Shaping an antibody Fv against RbcX

An arginine projects from a helix of the chaperonin-like RbcX protein of flowering plants, in a site otherwise rich in tyrosines and lysines. RbcX is our target, and the binder is an antibody Fv with a heavy chain (HC) and a light chain (LC). All structures and effects here are computed predictions, and none has been tested by experiment.

Target sequence: NEKCFLFMMMQQLMNYFTYKAVRTVLTQLYEMNPPSYRWLYNFVAVNKPTDGKLFLRALGKERQELAERVMITRLSLYGKWIKKCDHAKMYEKISNENLELMRERLMETVIWPTDDTNTEKIG

Starting Fv: VH: QVQLLESGAVLARPGTSVKISCKASGFVFRLYEMHWVKQRPGQGLEWIGGNDPLFGETMYDPKFQGRVTITADTSTSTVFMELSSLRSEDTAVYYCARLGEYELDYWGQGTLVTVSS VL: DIQMTQSPSSLSASVGDRVTITCKASQDVAMVLSWYQQKPEKAPKSLIYYADDLEDGVPSRFSGSGSGTDYTLTISSLQPEDFATYYCLQDLSSPFTFGGGTKVEIK

The two are predicted to dock like this:
């Protein structure tokens, strides 16, 4: 039962986007398919999407086409989130941290002169 | 056109309760979370809690849990906040706000609650 | 709970200045962060949602950036109508938390 920091963040995001996707689908159905809107609204009243996977499993057993619509919608929302991530900034942040750590290591391995001599530090 | 209209200012005594309202129009009320935000004079914004009629949930900041009750009446498109055991630090403007897709996108005009000792 | 640390708490600037306001979250908020402008005696107004999306009608001199725990609101060329107090909000998880606010004053 090994916990991964990244997996915990991903699960939080998956549940968040599932929650948002349900609202999006309901908003769309309100205008375009009132019977399906009423059905899904009543389903959600009993089945909260606290765990997105369990919610979608339950929804799929009764109305697979609505479950698929939520699945597609949550992927679309995640895709928008990915496009917003500043991947170049993250690369620079990682690169700068690496440079900082390498500089610290180099400074630790440099033999500094005694009080009678003066040599500039590397880095 | 989305509008949130809050009830009028209230003057209350310490130890009593106040219930303020926020009437919504221009959107399908039951599809949106409605939230309450406190602002003391000259101070910042503080989230109190909210109501989610879609999932049948009410949320509270732990600092207010036990003293605040948020309810909604979908037939009148109105959300309420009741704050009990009033203290002087409860003197503030209370805003209702709708949670849109990503943000608090529409706000009421604010209700001033004054607690005088 | 997620703590939002907003800085500076106040600043003085002149018309035309570039202004930068930061919010730092105690946990990753996954860009679920919005920025609000509040003028005296008025309700807050949403400026930016989802970290960097401008609300309709907000001038392009406003921009948002950031990811993870570090977020920034930038006003590229401050105008007279921009003197106000600014707040960030995370609404990824309950309890929702505001930053402490930044009052932008005329120099």
């Amino acid at each position: 039962n090994e916990k991964c920091f990244l997996f915990m963040m991903m699960q939080q995001l998956m549940n968040y986007f599932t929650y948002k996707a349900v609202r999006t689908v309901l908003t769309q159905l309100y205008e375009m398919n009132p019977p399906s809107y009423r059905w899904l609204y009543n389903f959600v009243a009993v089945n909260k999407p606290t765990d997105g996977k369990l919610f979608l499993r339950a929804l799929g057993k009764e109305r697979q086409e609505l479950a698929e619509r939520v699945m597609i919608t949550r992927l679309s929302l995640y895709g928008k989130w990915i496009k917003k991530c500043d991947h170049a900034k993250m690369y620079e942040k990682i690169s700068n941290e690496n440079l900082e750590l390498m500089r610290e290591r180099l400074m630790e391995t440099v033999i500094w002169p005694t009080d009678d001599t003066n040599t500039e530090k590397i880095g | 056109q989305v509008q949130l209209l809050e009830s009028g200012a209230v003057l209350a005594r310490p130890g009593t309760s106040v219930k303020i309202s926020c009437k919504a129009s221009g959107f399908v009320f039951r599809l949106y979370e409605m939230h309450w935000v406190k602002q003391r004079p000259g101070q910042g914004l503080e989230w109190i809690g909210g109501n989610d009629p879609l999932f049948g949930e009410t949320m509270y900041d732990p600092k207010f849990q036990g003293r605040v009750t948020i309810t909604a009446d979908t037939s009148t498109s109105t959300v309420f906040m009741e704050l009990s055991s009033l203290r002087s630090e409860d003197t503030a403007v209370y805003y209702c706000a709708r949670l849109g897709e990503y943000e608090l996108d529409y706000w009421g005009q604010g209700t001033l609650v004054t607690v005088s000792s | 709970d997620i703590q939002m640390t907003q800085s500076p708490s106040s600043l003085s600037a002149s018309v035309g200045d570039r202004v930068t306001i930061t919010c730092k979250a105690s946990q990753d908020v996954a860009m679920v962060l919005s920025w609000y402008q509040q003028k005296p005696e008025k309700a807050p107004k949403s400026l930016i949602y989802y970290a960097d999306d401008l609300e309709d009608g907000v001038p392009s001199r406003f921009s948002g950036s950031g990811s993870g725990t570090d977020y920034t609101l930038t006003i590229s060329s401050l105008q007279p109508e921009d003197f106000a107090t600014y707040y960030c909000l995370q609404d990824l998880s309950s309890p929702f938390t505001f930053g402490g606010g930044t009052k932008v004053e005329i120099k």

Numbering is sequential along each chain, and residues without HC or LC belong to the target. At the start, the HC surrounds that arginine, Arg23, while the LC lies against Tyr16, Trp81 and Lys84. Each step mutates the current lead, the best design so far, and is compared with it.

Step 1. HC Glu33 to Tyr with HC Asp52 to Val is predicted to be harmful. Both original residues form salt bridges with Arg23, and HC Glu33 also hydrogen-bonds to Tyr19. The variant cannot be placed reliably, plausibly because the arginine loses its charged partners. The lead stands.

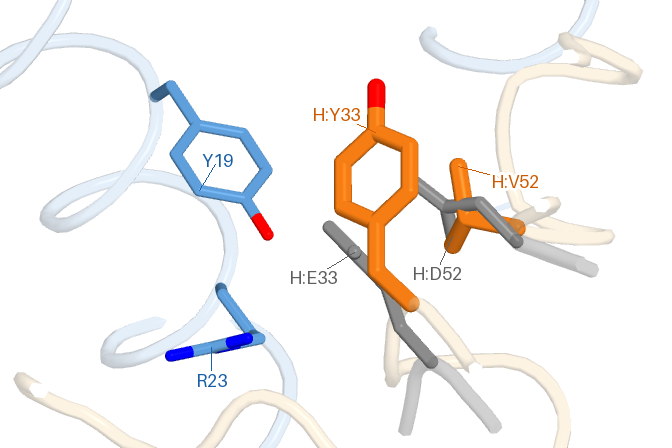
HC Glu33 to Tyr and HC Asp52 to Val near Tyr19 and Arg23, with old side chains gray, new ones orange and target residues blue. The close-ups each come from a single predicted structure, whose polar contacts are dashed; a bond that most other predictions lack is treated as absent in the text.

Step 2. HC Leu54 to Ser is predicted to be harmless, but brings no gain and is not kept. In CDR-H2, the leucine rests against Arg23, Leu26, Tyr41 and Val44, which serine only grazes. Elsewhere HC Leu31 gains Tyr30 and LC Ala30 loses Leu13. A well-packed residue can apparently be dispensable.

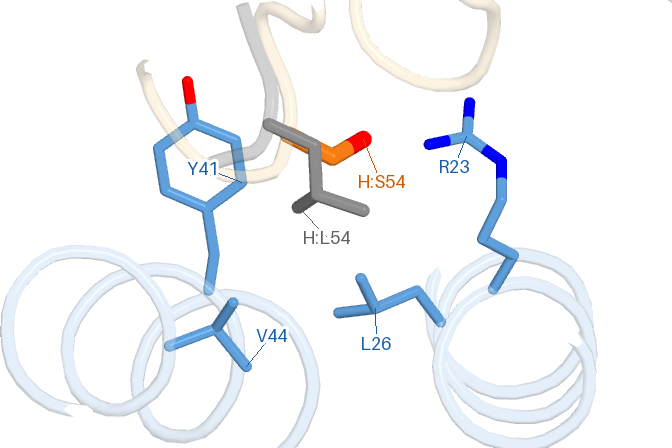
HC Leu54 to Ser beside Arg23, Leu26, Tyr41 and Val44.

Step 3. Changing HC Tyr32 to Gln and LC Asp53 to Trp is predicted to be harmful, and both are dropped. The tyrosine only brushes Arg23, whereas the aspartate forms a salt bridge with Lys84. Losing that charge pair could be the cause, but the variant has no dependable model.

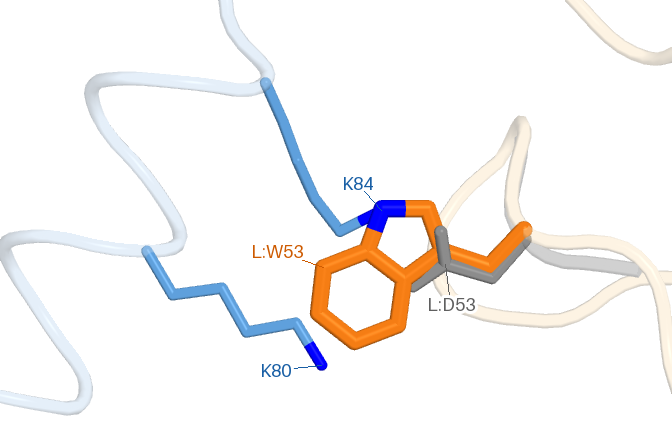
LC Asp53 to Trp near Lys80 and Lys84, overlaid on the earlier design's pose.

Step 4. HC Gly100 to Ile, LC Ala30 to Asp and LC Leu92 to Phe are together predicted to be harmful. In the lead, the glycine skims Lys20, the leucine meets Tyr16, and the alanine touches Leu13 and makes a backbone hydrogen bond with Trp81. Aspartate may suit those nonpolar surroundings poorly, though the variant's placement is uncertain. None is retained.

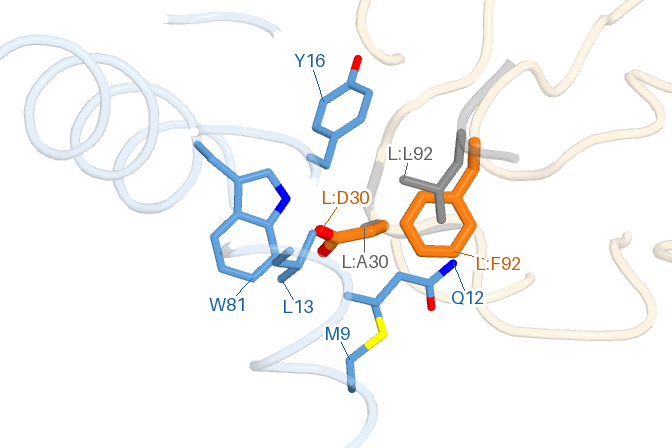
LC Ala30 to Asp and LC Leu92 to Phe near Leu13, Tyr16 and Trp81, overlaid on the earlier design's pose.

Step 5. HC Gly100 to Trp with LC Met31 to Phe is predicted to be very helpful, and becomes the current lead. The CDR-H3 tryptophan lies against Arg23, where glycine had no side chain to offer. The CDR-L1 phenylalanine keeps methionine's contact with Lys84 and adds Trp81 and Cys85. Aromatic rings suit both cationic and nonpolar neighbours, which may explain the gain, though neither mutation can be credited alone. Meanwhile, HC Glu57 takes over the Tyr19 hydrogen bond from HC Glu33, and HC Glu101 loses its backbone bond to Lys20.

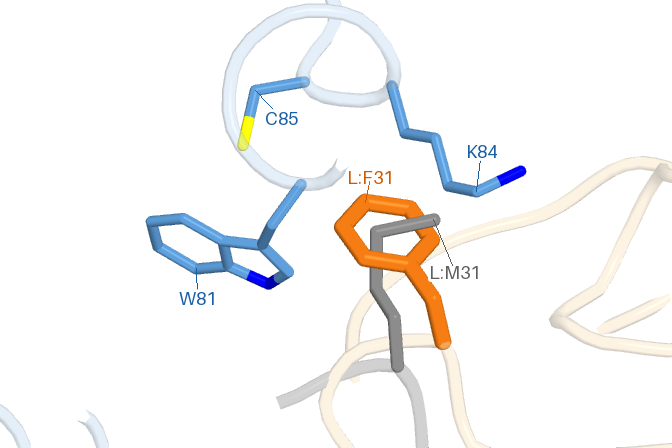
LC Met31 to Phe beside Trp81, Lys84 and Cys85.

Step 6. The pairing of HC Tyr32 to Asn and HC Phe55 to Leu is predicted to be harmful and is set aside. HC position 32 remains marginal to the interface. Leucine keeps the ring's contacts with Tyr19 and Pro49 and gains Lys48, but lets go of Val22, Arg23 and Val44. Poorer filling of this hollow is a plausible cause, although nearby hydrogen bonds also rearrange.

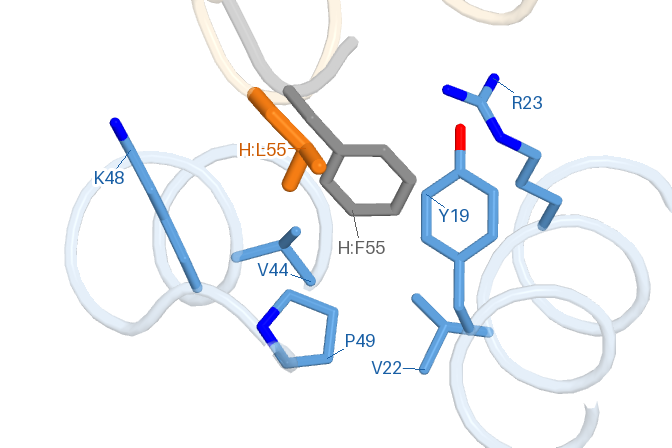
HC Phe55 to Leu among Tyr19, Val22, Arg23, Val44, Lys48 and Pro49.

Step 7. On its own, LC Leu92 to Phe is predicted to be harmless, with no clear benefit. Leucine in CDR-L3 touches Tyr16, and the larger ring also reaches Met9, Gln12 and Leu13. Broader contact need not mean a better design, and the lead keeps its leucine.

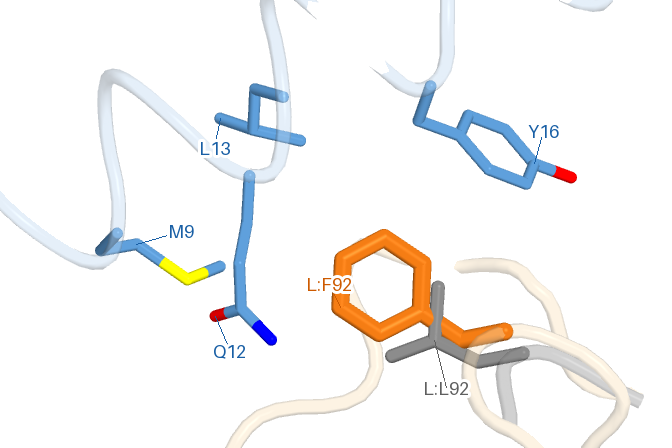
LC Leu92 to Phe beside Met9, Gln12, Leu13 and Tyr16.

Step 8. LC Phe31 to Leu plus LC Asp52 to Pro is predicted to be severely harmful and is discarded. The pair removes the ring covering Trp81, Lys84 and Cys85, along with a salt bridge to Lys84. Proline might also distort CDR-L2, but no trustworthy complex emerges to show it.

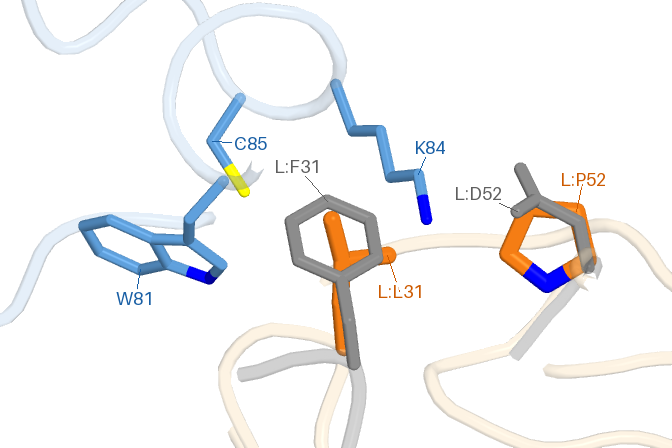
LC Phe31 to Leu and LC Asp52 to Pro near Trp81, Lys84 and Cys85.

Step 9. Together, HC Val28 to Tyr, HC Arg30 to Leu and HC Tyr102 to Ile are predicted to be very harmful. In the lead, the valine meets Tyr30, the arginine hydrogen-bonds to Tyr37 and leans on Tyr41, and the tyrosine covers Tyr16 and Lys20. Leucine cannot supply that side-chain hydrogen bond, but without a credible model the cause stays open. The lead is unchanged.

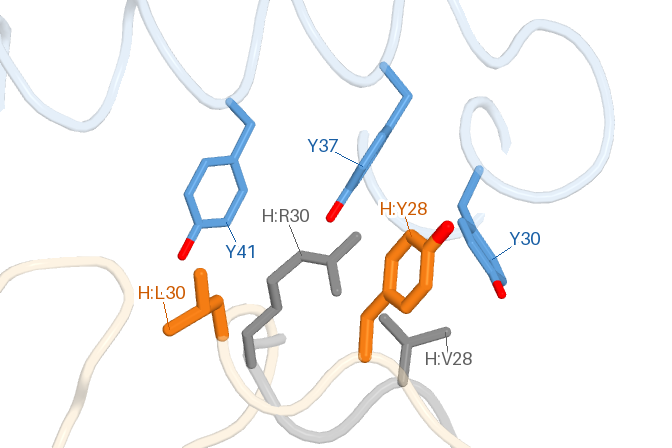
HC Val28 to Tyr and HC Arg30 to Leu near Tyr30, Tyr37 and Tyr41.

Step 10. LC Asp52 to Glu is predicted to be harmful, so aspartate stays. The salt bridge with Lys84 survives, and the contacts do not explain the decline. Perhaps the longer, more flexible side chain holds the charge less well in place.

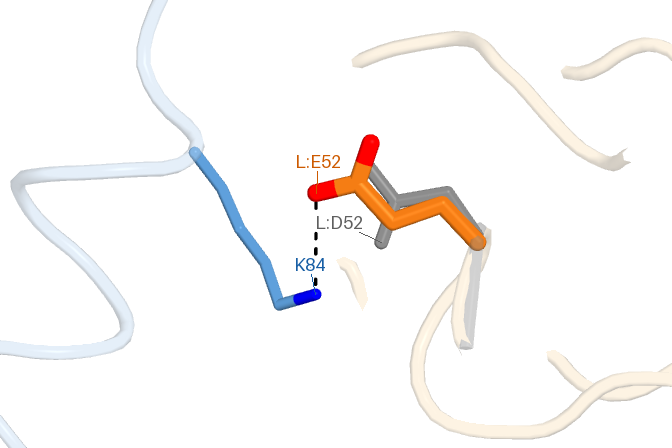
LC Asp52 to Glu beside Lys84.

Step 11. Mutating LC Tyr50 to Lys is predicted to be harmful and is not adopted. The backbone hydrogen bond to Lys84 persists, but the ring's packing against Lys80 and Lys84 disappears, and LC Leu92 loses Tyr16. A positive charge beside target lysines probably adds to the cost.

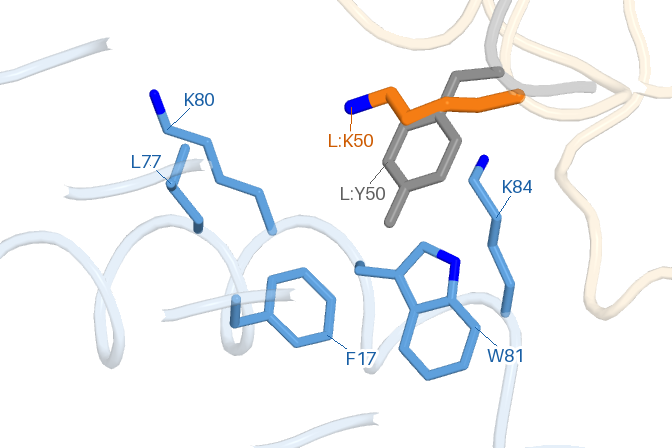
LC Tyr50 to Lys near Leu77, Lys80, Trp81 and Lys84.

Step 12. HC Glu101 to Met is predicted to be helpful, and this variant becomes the current lead. The glutamate has no steady partner, whereas methionine nestles against Lys20 and Leu77 and the backbone hydrogen bond to Lys20 returns. HC Trp100 also gains Thr27, while HC Tyr102 loses Lys20. Despite the lysine's charge, this spot seems to favor a nonpolar side chain lying along its hydrocarbon stem.

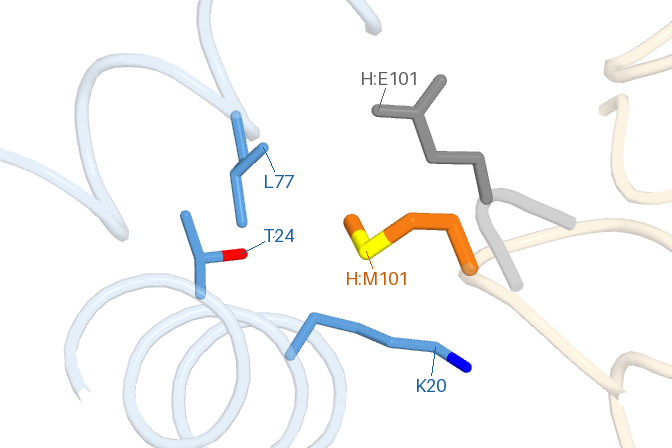
HC Glu101 to Met beside Lys20, Thr24 and Leu77.

Step 13. HC Phe55 to Asp, HC Gly56 to Met and HC Tyr102 to Trp are jointly predicted to be severely harmful, and none is kept. The glycine lies just within reach of Lys48, and the tyrosine rests on Tyr16. No reliable arrangement is found for the variant. One suspect is the charge replacing a ring that fits among Tyr19, Val22, Arg23, Val44 and Pro49.

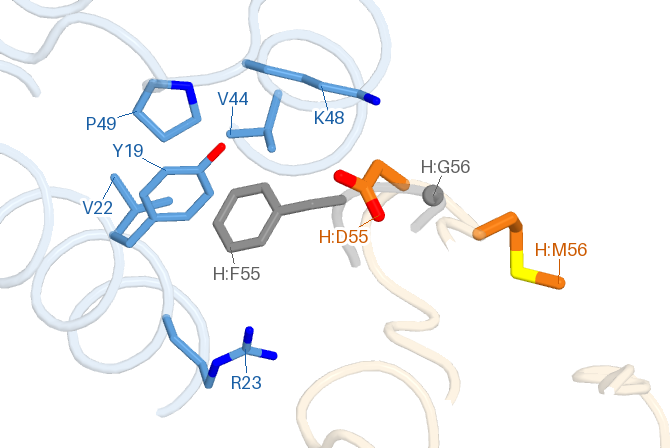
HC Phe55 to Asp and HC Gly56 to Met near Tyr19, Val22, Val44 and Lys48, overlaid on the earlier design's pose.

Step 14. LC Asp28 to Ala is predicted to be harmless, though no better, and the lead stands. Aspartate touches Phe5 and Met9, while alanine makes no lasting contact. An acid presumably gains little from those greasy neighbours.

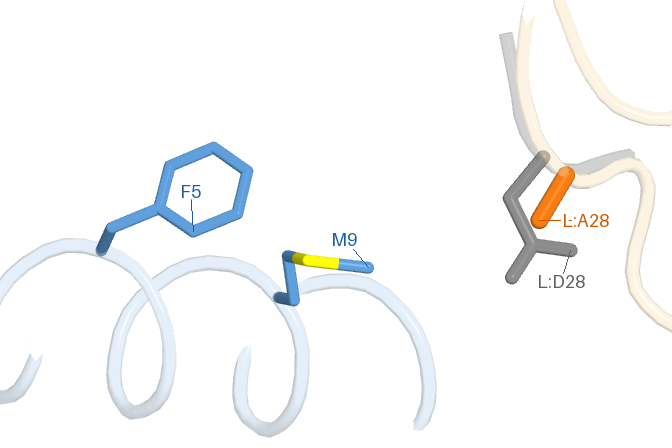
LC Asp28 to Ala near Phe5 and Met9.

Step 15. Combining HC Asp52 to Glu with LC Asp28 to Asn is predicted to be very harmful, so both are rejected. The first alters a salt-bridge partner of Arg23, the second a contact with Phe5 and Met9, and the complex can no longer be modelled with confidence. Since LC position 28 tolerates alanine, suspicion falls on the lengthened HC acid, though it is not tested alone.

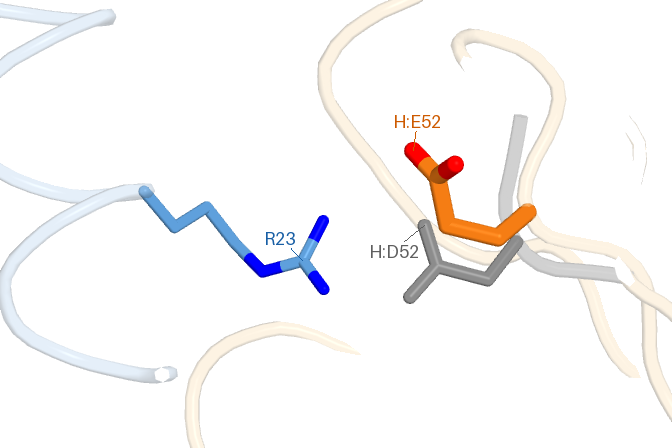
HC Asp52 to Glu beside Arg23, overlaid on the earlier design's pose.

Step 16. LC Asp28 to Phe, LC Phe31 to Ile and LC Leu92 to Phe are together predicted to be helpful, and all are carried forward. LC Phe28 gives up Phe5, keeps Met9 and adds Leu13 and Trp81. LC Ile31 preserves the contacts with Trp81, Lys84 and Cys85, so a ring seems unnecessary there. LC Phe92 extends from Tyr16 to Gln12 and Leu13. Fuller nonpolar coverage may explain the gain, but individual contributions are unresolved.

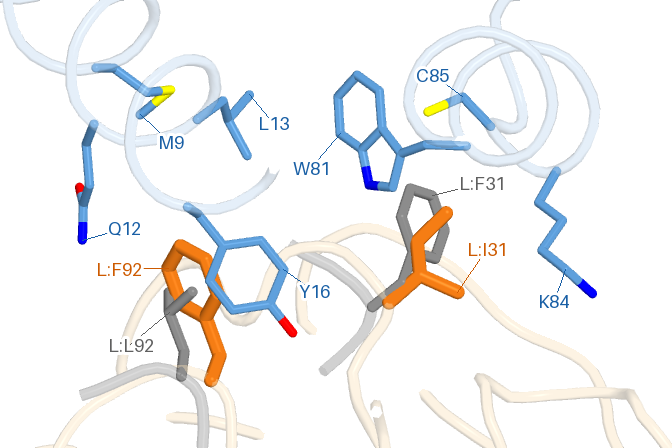
LC Phe31 to Ile and LC Leu92 to Phe near Gln12, Leu13, Tyr16, Trp81, Lys84 and Cys85.

This last lead is the best design overall, carrying HC Trp100 and Met101 and LC Phe28, Ile31 and Phe92. It is predicted to be far better than the start, with moderate confidence in the modelled interface.

Final Fv: VH: QVQLLESGAVLARPGTSVKISCKASGFVFRLYEMHWVKQRPGQGLEWIGGNDPLFGETMYDPKFQGRVTITADTSTSTVFMELSSLRSEDTAVYYCARLWMYELDYWGQGTLVTVSS VL: DIQMTQSPSSLSASVGDRVTITCKASQFVAIVLSWYQQKPEKAPKSLIYYADDLEDGVPSRFSGSGSGTDYTLTISSLQPEDFATYYCLQDFSSPFTFGGGTKVEIK

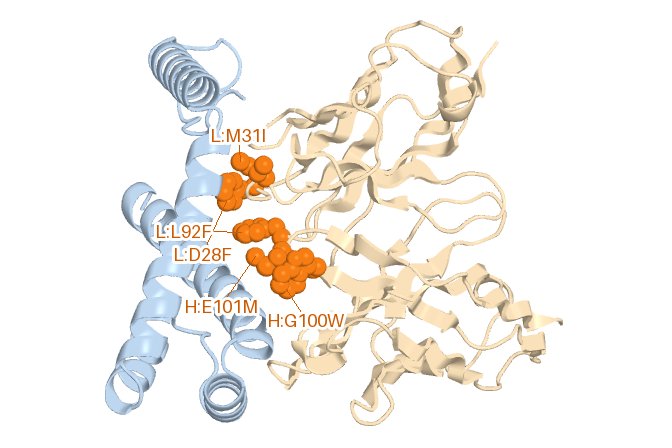
The final complex, with the target pale blue, the binder pale orange and side chains that differ from the start as orange spheres.

The predictions favor a binder that pairs the target's positive charges and covers the surface around them. Arg23 is best served by HC Glu33 and Asp52, with aromatic rings at HC 55 and 100. Lys84 takes aspartates at LC 52 and 53 and the ring of LC Tyr50. Methionine at HC 101 suits Lys20 and Leu77, and bulky nonpolar residues at LC 28, 31 and 92 suit the surface spanning Met9, Leu13, Tyr16 and Trp81. Several of these preferences rest on combined mutations, and the firmest warnings are against lysine at LC 50 and glutamate at LC 52. More tentatively, the predictions favor avoiding removal of the salt-bridging acids, lengthening of HC Asp52, or a smaller or charged residue in place of HC Phe55.